Client: Which surface of bacterial thioredoxin-2 does this nanobody cover?

Consultant: It sits over the loop bearing the tryptophan and the two-cysteine motif, the helix that follows, and a neighbouring acidic loop. The structures and outcomes are all computed, so read every effect on binding as a prediction.

Client: The target sequence is: MMKENNSCAQVNSEQELVSALKENNKVIALFYASWCPFCSRFLPVFKKQAESREGRFLLVRDDEESIGGKYSVQVFPTVLFFENVVVAKRLDGKAGSGIQEKQLVEFINSCSLI

The starting nanobody, numbered sequentially rather than by an antibody scheme, is: QVQLVESGGGLVQPGGSLRLSCAASGFLLSDFYLYWVRQAPGKGPEWLSHMSRDGSRTKYTDSVKGRFTISRDNAKNTLYLQMNSLKPDDTAVYYCVAFIGDDGGTEYWGQGTQVTVSS

Structure prediction before any mutation:
């Protein structure tokens, strides 16, 4: 069941993820878990970048770690850029520090979202 | 008031064992994701191990996997870290952390207990 948070859509299963990726040819997806403190600190940062970019940013809630494995996600938070349902670029978080805002902004700028 | 209190630290020789305790008051540990974190002098915090709210999932960082065991006693509302085969590199202040929430979340930290591994 897809959950919506203000400016960013959320998926909670691989089926929902694949469906969302088929709707937009370029998607930046955050893989996160509710049990991860670094994810909780990063969520507002990610959502800020998603503002005014409807359909380009997606939250993937992976509390059971059952979704991210197919995309080699081993650390939360991790941000993946999908192009035509295939991972084109990735920004892996670091255990113990997560992802910083500057890293996210630079990553987004490196993606051809047009 | 919410409080976490660590105990069980001390001086131990390499190869020795210690069991750390973290007693919670003002809330139930079973409502939170639980962590052990250590901070050695001059280094950033290292998040060593965590346990899910129902206790069914535990995880460890590679530096302690196989040597440290996280466990919980719900009746005593206490979290434990069994530390075996201790090395000088394990010298640090050890903290327990209770976490829950999405955006921003709630984190409770103890004051820490010193573990020193030295001959």
């Amino acid at each position: 069941m897809m959950k919506e948070n203000n400016s960013c859509a959320q998926v909670n299963s691989e089926q929902e993820l694949v469906s969302a990726l088929k709707e937009n040819n370029k998607v930046i997806a955050l893989f996160y878990a509710s049990w991860c403190p670094f994810c909780s600190r990063f969520l507002p940062v990610f959502k800020k970048q998603a503002e005014s970019r409807e359909g380009r940013f997606l939250l993937v809630r992976d509390d059971e770690e059952s979704i991210g494995g197919k995309y080699s996600v081993q650390v939360f938070p991790t941000v993946l850029f999908f192009e035509n349902v295939v991972v084109a670029k990735r920004l892996d978080g670091k255990a113990g520090s997560g992802i910083q805002e500057k890293q996210l902004v630079e990553f987004i700028n490196s993606c051809s979202l047009i | 008031q919410v409080q976490l209190v660590e105990s069980g630290g001390g001086l131990v020789q390499p190869g020795g064992s210690l069991r750390l305790s973290c007693a919670a008051s003002g809330f139930l540990l079973s409502d939170f994701y639980l962590y052990w974190v250590r901070q050695a002098p001059g280094k950033g915090p290292e998040w060593l191990s965590h346990m899910s709210r129902d206790g069914s999932r535990t995880k460890y960082t590679d530096s302690v996997k196989g040597r440290f065991t996280i466990s919980r006693d719900n009746a005593k509302n206490t979290l434990y870290l069994q530390m075996n085969s201790l090395k000088p590199d394990d010298t640090a202040v050890y903290y327990c952390v209770a976490f829950i929430g999405d955006d921003g979340g709630t984190e409770y930290w103890g004051q820490g207990t010193q573990v020193t591994v030295s001959s």

For the first trial, what is your best estimate: does R57->K + F99->W + G101->F strengthen, weaken or preserve binding?

Consultant: It weakens it, by this estimate, and the variant cannot be placed reliably. Originally, R57 in CDR2 binds the target's D63 backbone and E65, while in CDR3, F99 lies against target W35, C36, P37 and S40, and G101 grazes S34 and S40. Larger rings may crowd this patch, but no single change can be blamed.

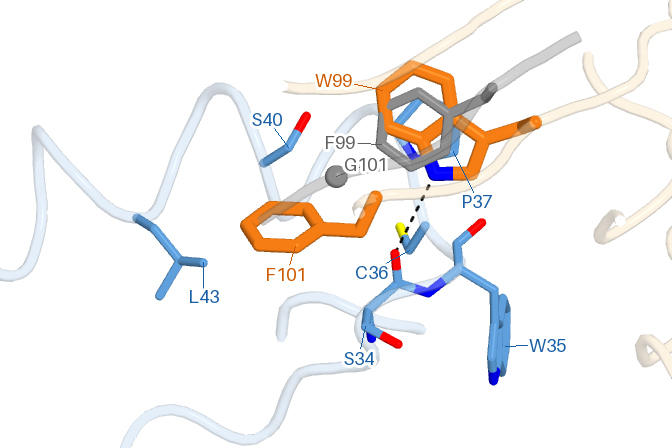
F99->W and G101->F near target S34, W35, P37 and S40, with old side chains gray, new ones orange and target residues blue. These views use one predicted model apiece and draw its polar contacts as dashes; a bond that most other predictions lack is treated as absent in the text.

Client: Is Y35->W + R53->K + G101->S an upgrade over the starting design?

Consultant: No, it is predicted to be a sideways move, so we keep the start. The new CDR1 tryptophan retains tyrosine's hydrogen bond to the target's W35 backbone and its contact with P37, and also leans on target W35. S101 bonds to the target's S34 backbone, while position 53 stays out of contact. CDR3 loses bonds to target S40 and K47, perhaps cancelling the gains.

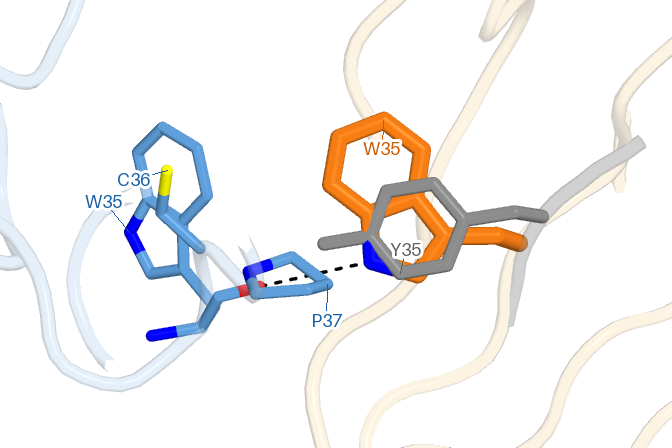
Y35->W beside target W35, C36 and P37.

Client: Is the F32->Y + Y35->W + H50->L + D103->E variant a stronger binder?

Consultant: Yes, it is predicted to be stronger and becomes the best design so far. The binder's W35 again meets target W35 and P37, and L50 in CDR2 replaces histidine against target W35, a nonpolar side chain suiting that ring. The longer E103 keeps the salt bridge to target K47 and reaches P44. Binder position 32 has no steady contact. All four changes carry forward and share the credit.

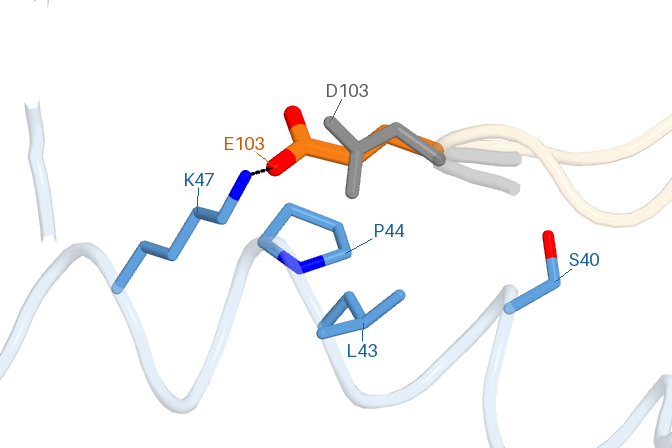
D103->E with target S40, L43, P44 and K47.

Client: Would you estimate that the binder's W35->R strengthens, weakens or preserves binding?

Consultant: It weakens it greatly, by this estimate, leaving no dependable model of the complex. Tryptophan and tyrosine both offer a ring to target P37 and a hydrogen bond to the target's W35 backbone. Arginine can donate hydrogen bonds too, but probably fits poorly as a flexible, charged group on a nonpolar patch.

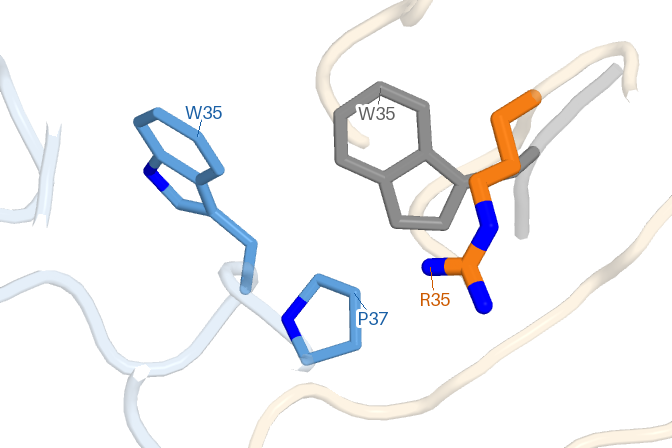
The binder's W35->R beside target W35 and P37.

Client: Is F99->L + E103->H + E107->M an upgrade over the best design so far?

Consultant: No, it is a large predicted downgrade, with the binder's placement uncertain. It removes the F99 ring from the target's cysteine loop, along with the acids that pair E103 with target K47 and E107 with target R41. Any of these losses could matter.

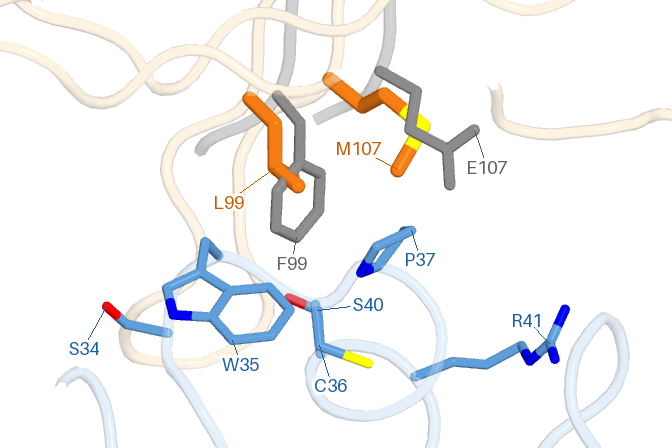
F99->L and E107->M near target W35, P37, S40 and R41.

Client: Does Y33->W + R57->D + F99->W make a stronger binder?

Consultant: No, it is expected to be much weaker, and no trustworthy arrangement emerges. Y33 in CDR1 rests against target S34 and W35, so both ring enlargements fall in the same area. D57 would also bring a negative charge to target D63, E64 and E65. Crowding and repulsion are both plausible.

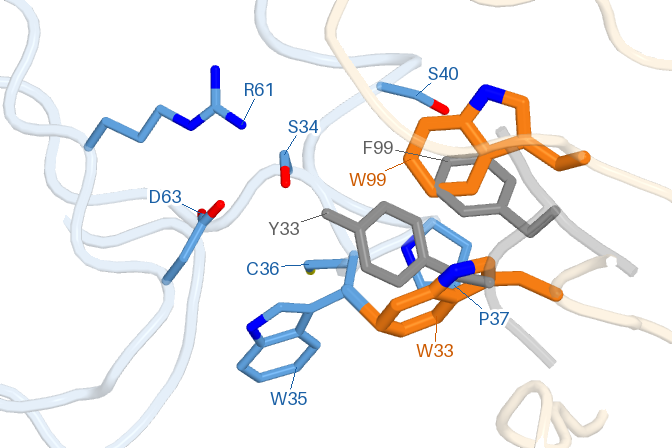
F99->W and Y33->W around target S34, W35, P37 and D63.

Client: What is your estimate for I100->T: does it strengthen, weaken or preserve binding?

Consultant: It strengthens it greatly, by this estimate, and joins the best design so far. Neither isoleucine nor threonine makes steady contact with the target, but nearby D102 gains a backbone-to-backbone hydrogen bond with target S34. The smaller, polar residue may let CDR3 settle differently, though the contacts hardly explain so large a gain.

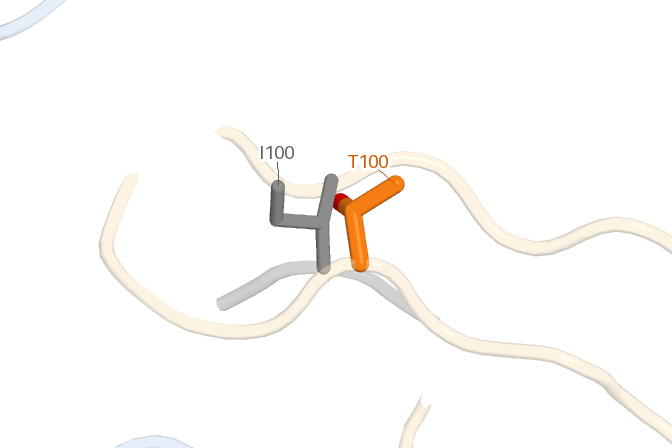
I100->T, with no target residue close enough to be drawn.

Client: Is L50->H + G101->S + D102->S an upgrade?

Consultant: No, it is a steep predicted downgrade, and where the binder sits becomes unclear. The variant gives up leucine against target W35, glycine's flexibility, and the salt bridge from D102 to target R61. Their separate effects are hidden.

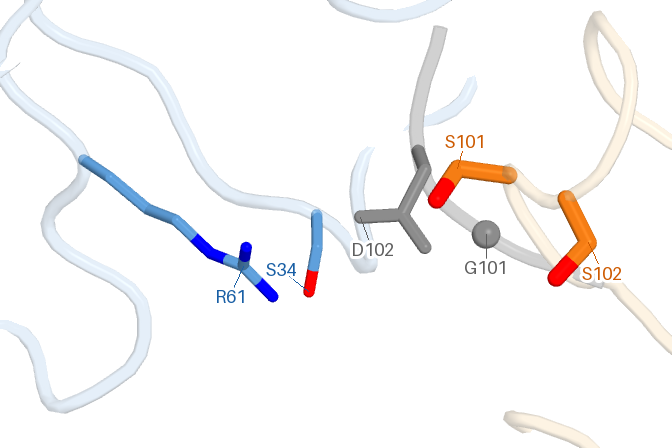
D102->S and G101->S near target S34 and R61, with the variant laid onto the earlier design's pose.

Client: Is the variant with G101->S alone a stronger binder?

Consultant: No, it is predicted to be far weaker. Where glycine only brushes target S34, serine presses against it and bonds to its backbone. However, D102 loses its hydrogen bonds to target S34 and S40 and its salt bridge to R61. In this loop, one new bond seems to come at the expense of the neighbour's hold.

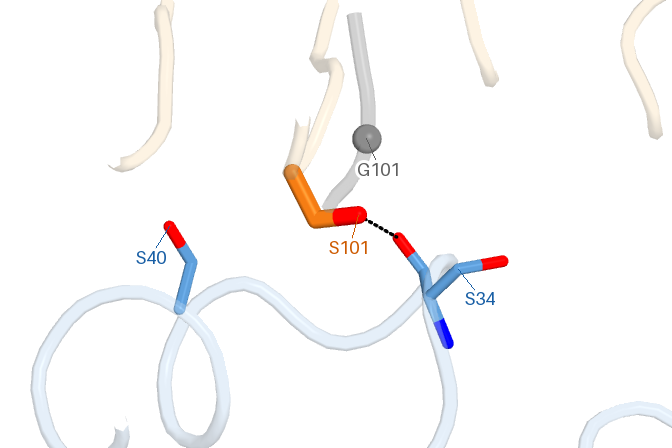
G101->S beside target S34 and S40.

Client: By your estimate, does L50->H + D102->S + G104->T strengthen, weaken or preserve binding?

Consultant: It weakens it, by this estimate. S102 gives up the bridge to target R61 but nestles against S34, C39 and S40 and bonds to the A33 backbone, while E103 gains a bond to target Y32. H50 still touches target W35. T104 loses glycine's backbone bond to target S40, and the binder's R57 and K59 lose contacts with D63 and W35 respectively. The losses apparently outweigh the gains.

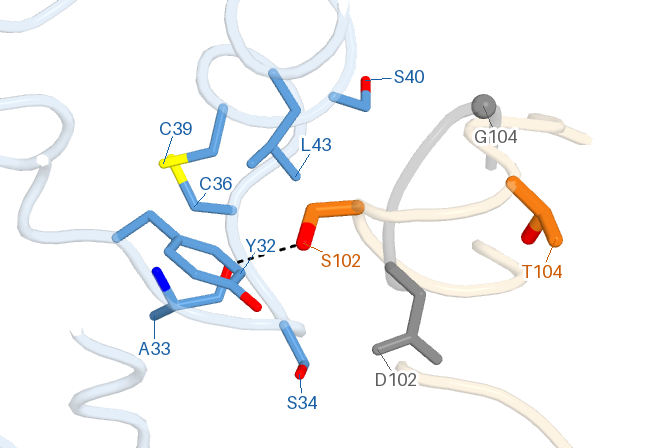
D102->S and G104->T with target Y32, A33, S34, C39 and S40.

Client: Is F99->S + G101->S + E103->S + G104->H an upgrade?

Consultant: No, it is a major predicted downgrade, without a credible bound position. Serines replace the F99 ring and E103, which lies along target L43, P44 and K47. Losing that much contact surface could be costly, but G101->S already hurts by itself in this design.

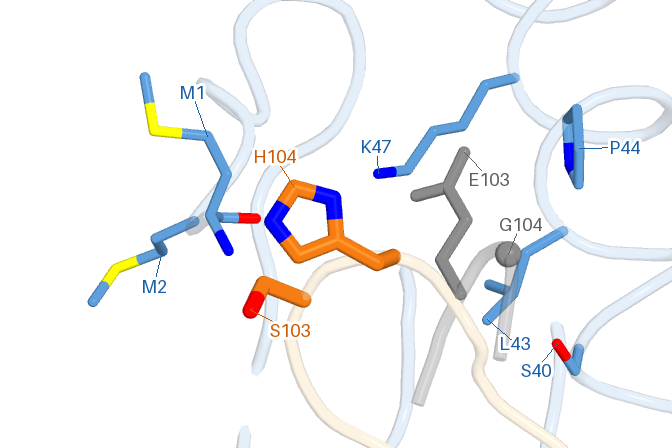
E103->S and G104->H near target S40, L43, P44 and K47, with the variant laid onto the earlier design's pose.

Client: Is the W35->Y + L50->H + D102->G + T106->L variant stronger?

Consultant: No, weaker in the prediction. The binder's Y35 keeps its hydrogen bond and its contact with target P37, but no longer leans on target W35; nor does K59, although H50 does. G102 keeps the backbone bonds to target S34 and S40 but cannot bridge to R61. Position 106 stays out of contact. Thinner coverage of the target's tryptophan may contribute.

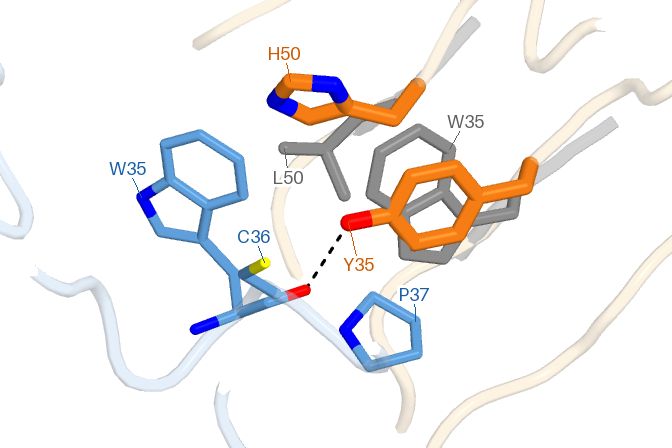
The binder's W35->Y and L50->H around target W35, C36 and P37.

Client: Do you expect G101->S + D102->A + G104->T to strengthen, weaken or preserve binding?

Consultant: I expect it to strengthen binding, so all three enter the best design so far. A102 tucks against target Y32, S34, C39 and S40, keeping the backbone bond to S34, and E103 now hydrogen-bonds to target Y32 and S34. S101 makes only glancing contact. The R61 bridge and position 104's bond to S40 go, as do the bonds from Y33 to target S34 and R57 to target D63. Since G101->S hurts alone, its effect evidently depends on its neighbours; a small nonpolar residue at 102 may permit a snugger fit.

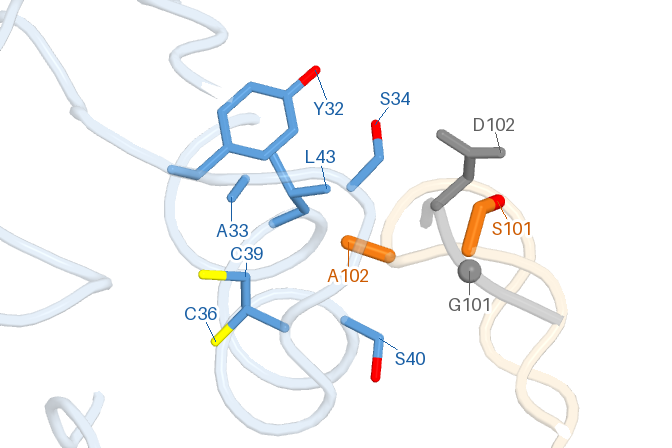
D102->A and G101->S with target Y32, S34, C39 and S40.

Client: Is L50->D + R57->N + G105->F an upgrade?

Consultant: No, it is a large predicted downgrade, and the complex cannot be modelled with confidence. It puts an acid by target W35, removes the charge that pairs R57 with target E64 and E65, and adds bulk where G105 skims target S40. Each is a possible cause.

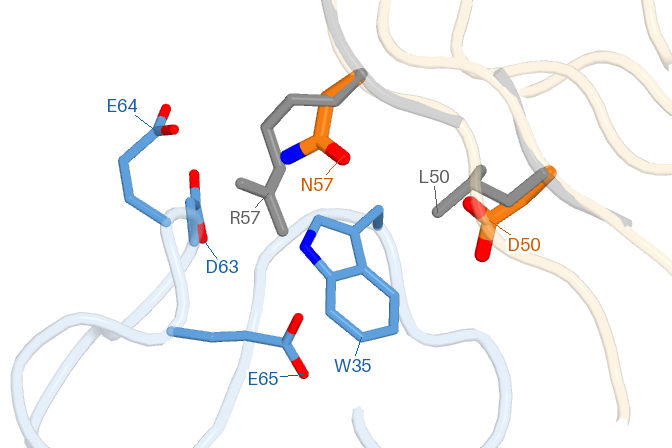
R57->N and L50->D near target W35, D63, E64 and E65, with the variant laid onto the earlier design's pose.

Client: Does Y33->R give a stronger binder?

Consultant: No, a much weaker one is predicted. Arginine keeps tyrosine's contacts with target S34 and W35 and even adds a hydrogen bond to S34. But its charge comes close to target R61, suggesting repulsion, and E103 loses its own bond to S34.

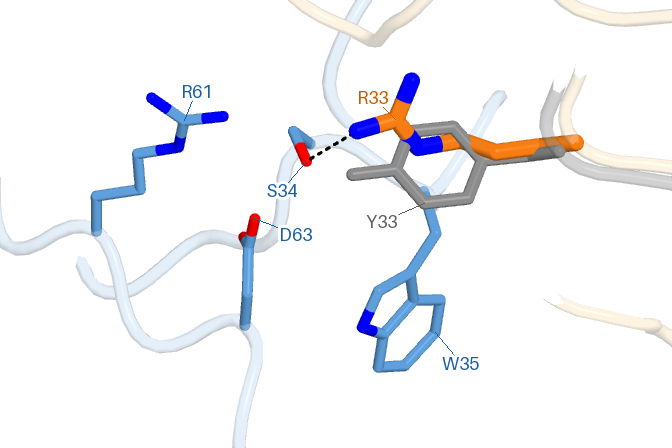
Y33->R with target S34, W35, R61 and D63.

Client: And your estimate for Y33->L: strengthened, weakened or preserved?

Consultant: Weakened, by this estimate, though less than with arginine. Leucine touches target W35 but no longer S34, and E103 contacts S34 without its hydrogen bond. Tyrosine's longer, flat side chain seems better at spanning both target residues.

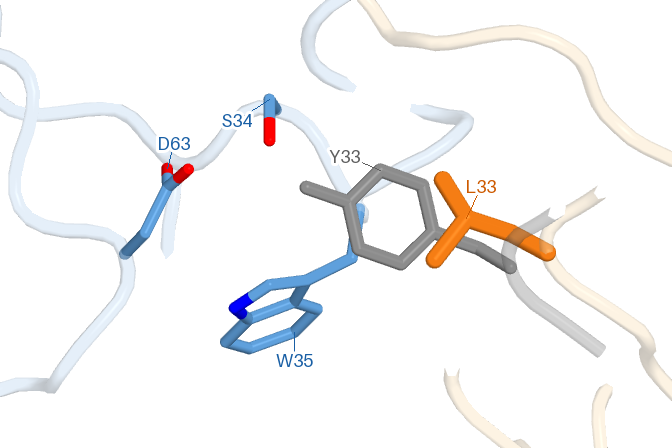
Y33->L with target S34, W35 and D63.

Client: Is E103->A an upgrade?

Consultant: No, it is a predicted downgrade. Glutamate lies against target Y32 and hydrogen-bonds to it and S34, whereas alanine makes no steady contact. Reach and hydrogen-bonding ability both appear useful here.

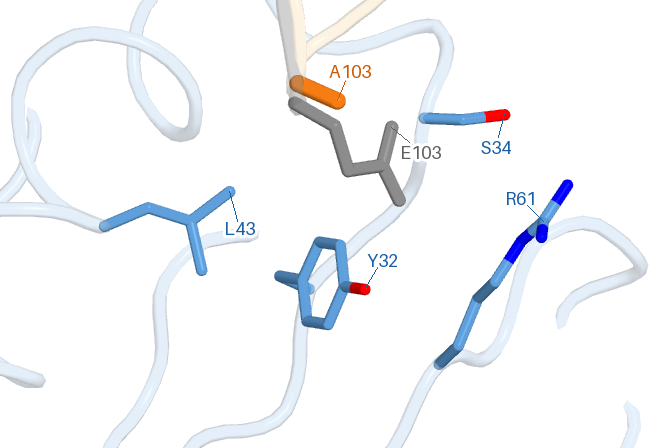
E103->A near target Y32, S34, L43 and R61.

Client: Is the Y33->H + S101->V + A102->S + G105->T variant a stronger binder?

Consultant: No, it is predicted to be far weaker. H33 keeps tyrosine's contacts and bonds to target S34, V101 meets S34 and S40 and takes over the backbone bond to S34, and T105 rests on S40. But S102 leaves alanine's niche and only grazes target L43 and R61. E103 loses target Y32, and framework W47 loses target F38. The new contacts seem to accompany a poorer overall fit.

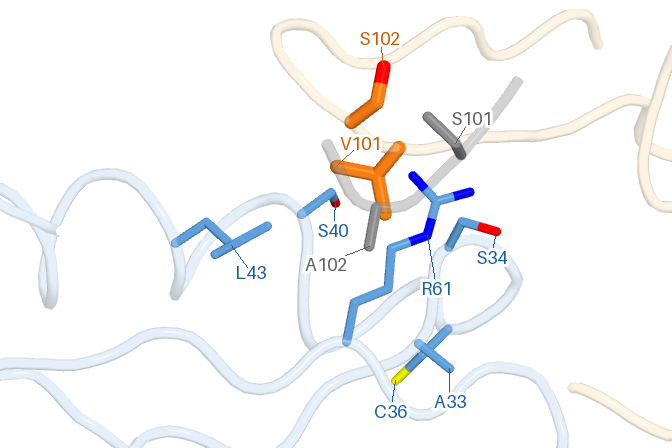
A102->S and S101->V near target S34, S40, L43 and R61, with the old binder laid onto the new pose.

Client: Which design is best overall?

Consultant: The one carrying F32->Y + Y35->W + H50->L + I100->T + G101->S + D102->A + D103->E + G104->T. It is predicted to bind far better than the start, with a confidently modelled interface.

Its sequence is: QVQLVESGGGLVQPGGSLRLSCAASGFLLSDYYLWWVRQAPGKGPEWLSLMSRDGSRTKYTDSVKGRFTISRDNAKNTLYLQMNSLKPDDTAVYYCVAFTSAETGTEYWGQGTQVTVSS

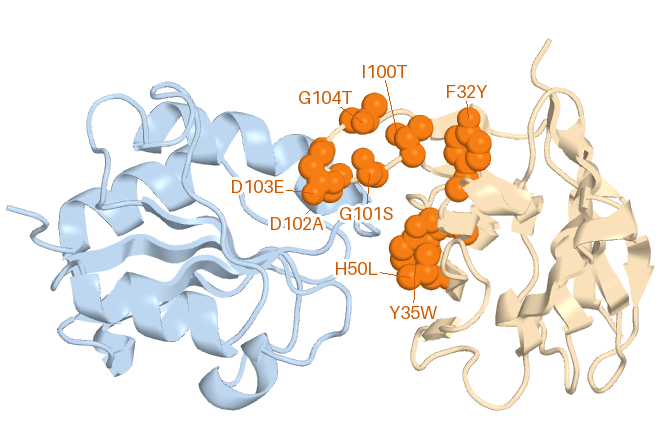
The whole final complex, with the target pale blue, the binder pale orange and side chains that differ from the start as orange spheres.

Client: So what does this target want from a binder?

Consultant: The predictions favor surrounding the target's W35, P37 and F38 with aromatic and nonpolar side chains: the binder's Y33, W35, W47, L50 and F99. Positive R57 and K59 complement the target's acidic E64 and E65. In CDR3, they favor a small alanine at 102, with its backbone bonded to target S34, glutamate at 103 reaching target Y32 and S34, and threonine at 100, which seems to act indirectly.

They disfavor arginine at binder position 33 or 35, leucine at 33, alanine at 103, and serine at 101 while D102 remains. Replacing F99 or R57 also fares badly, though only in combination with other changes. Finally, judge any new hydrogen bond by what its neighbours lose in making room for it.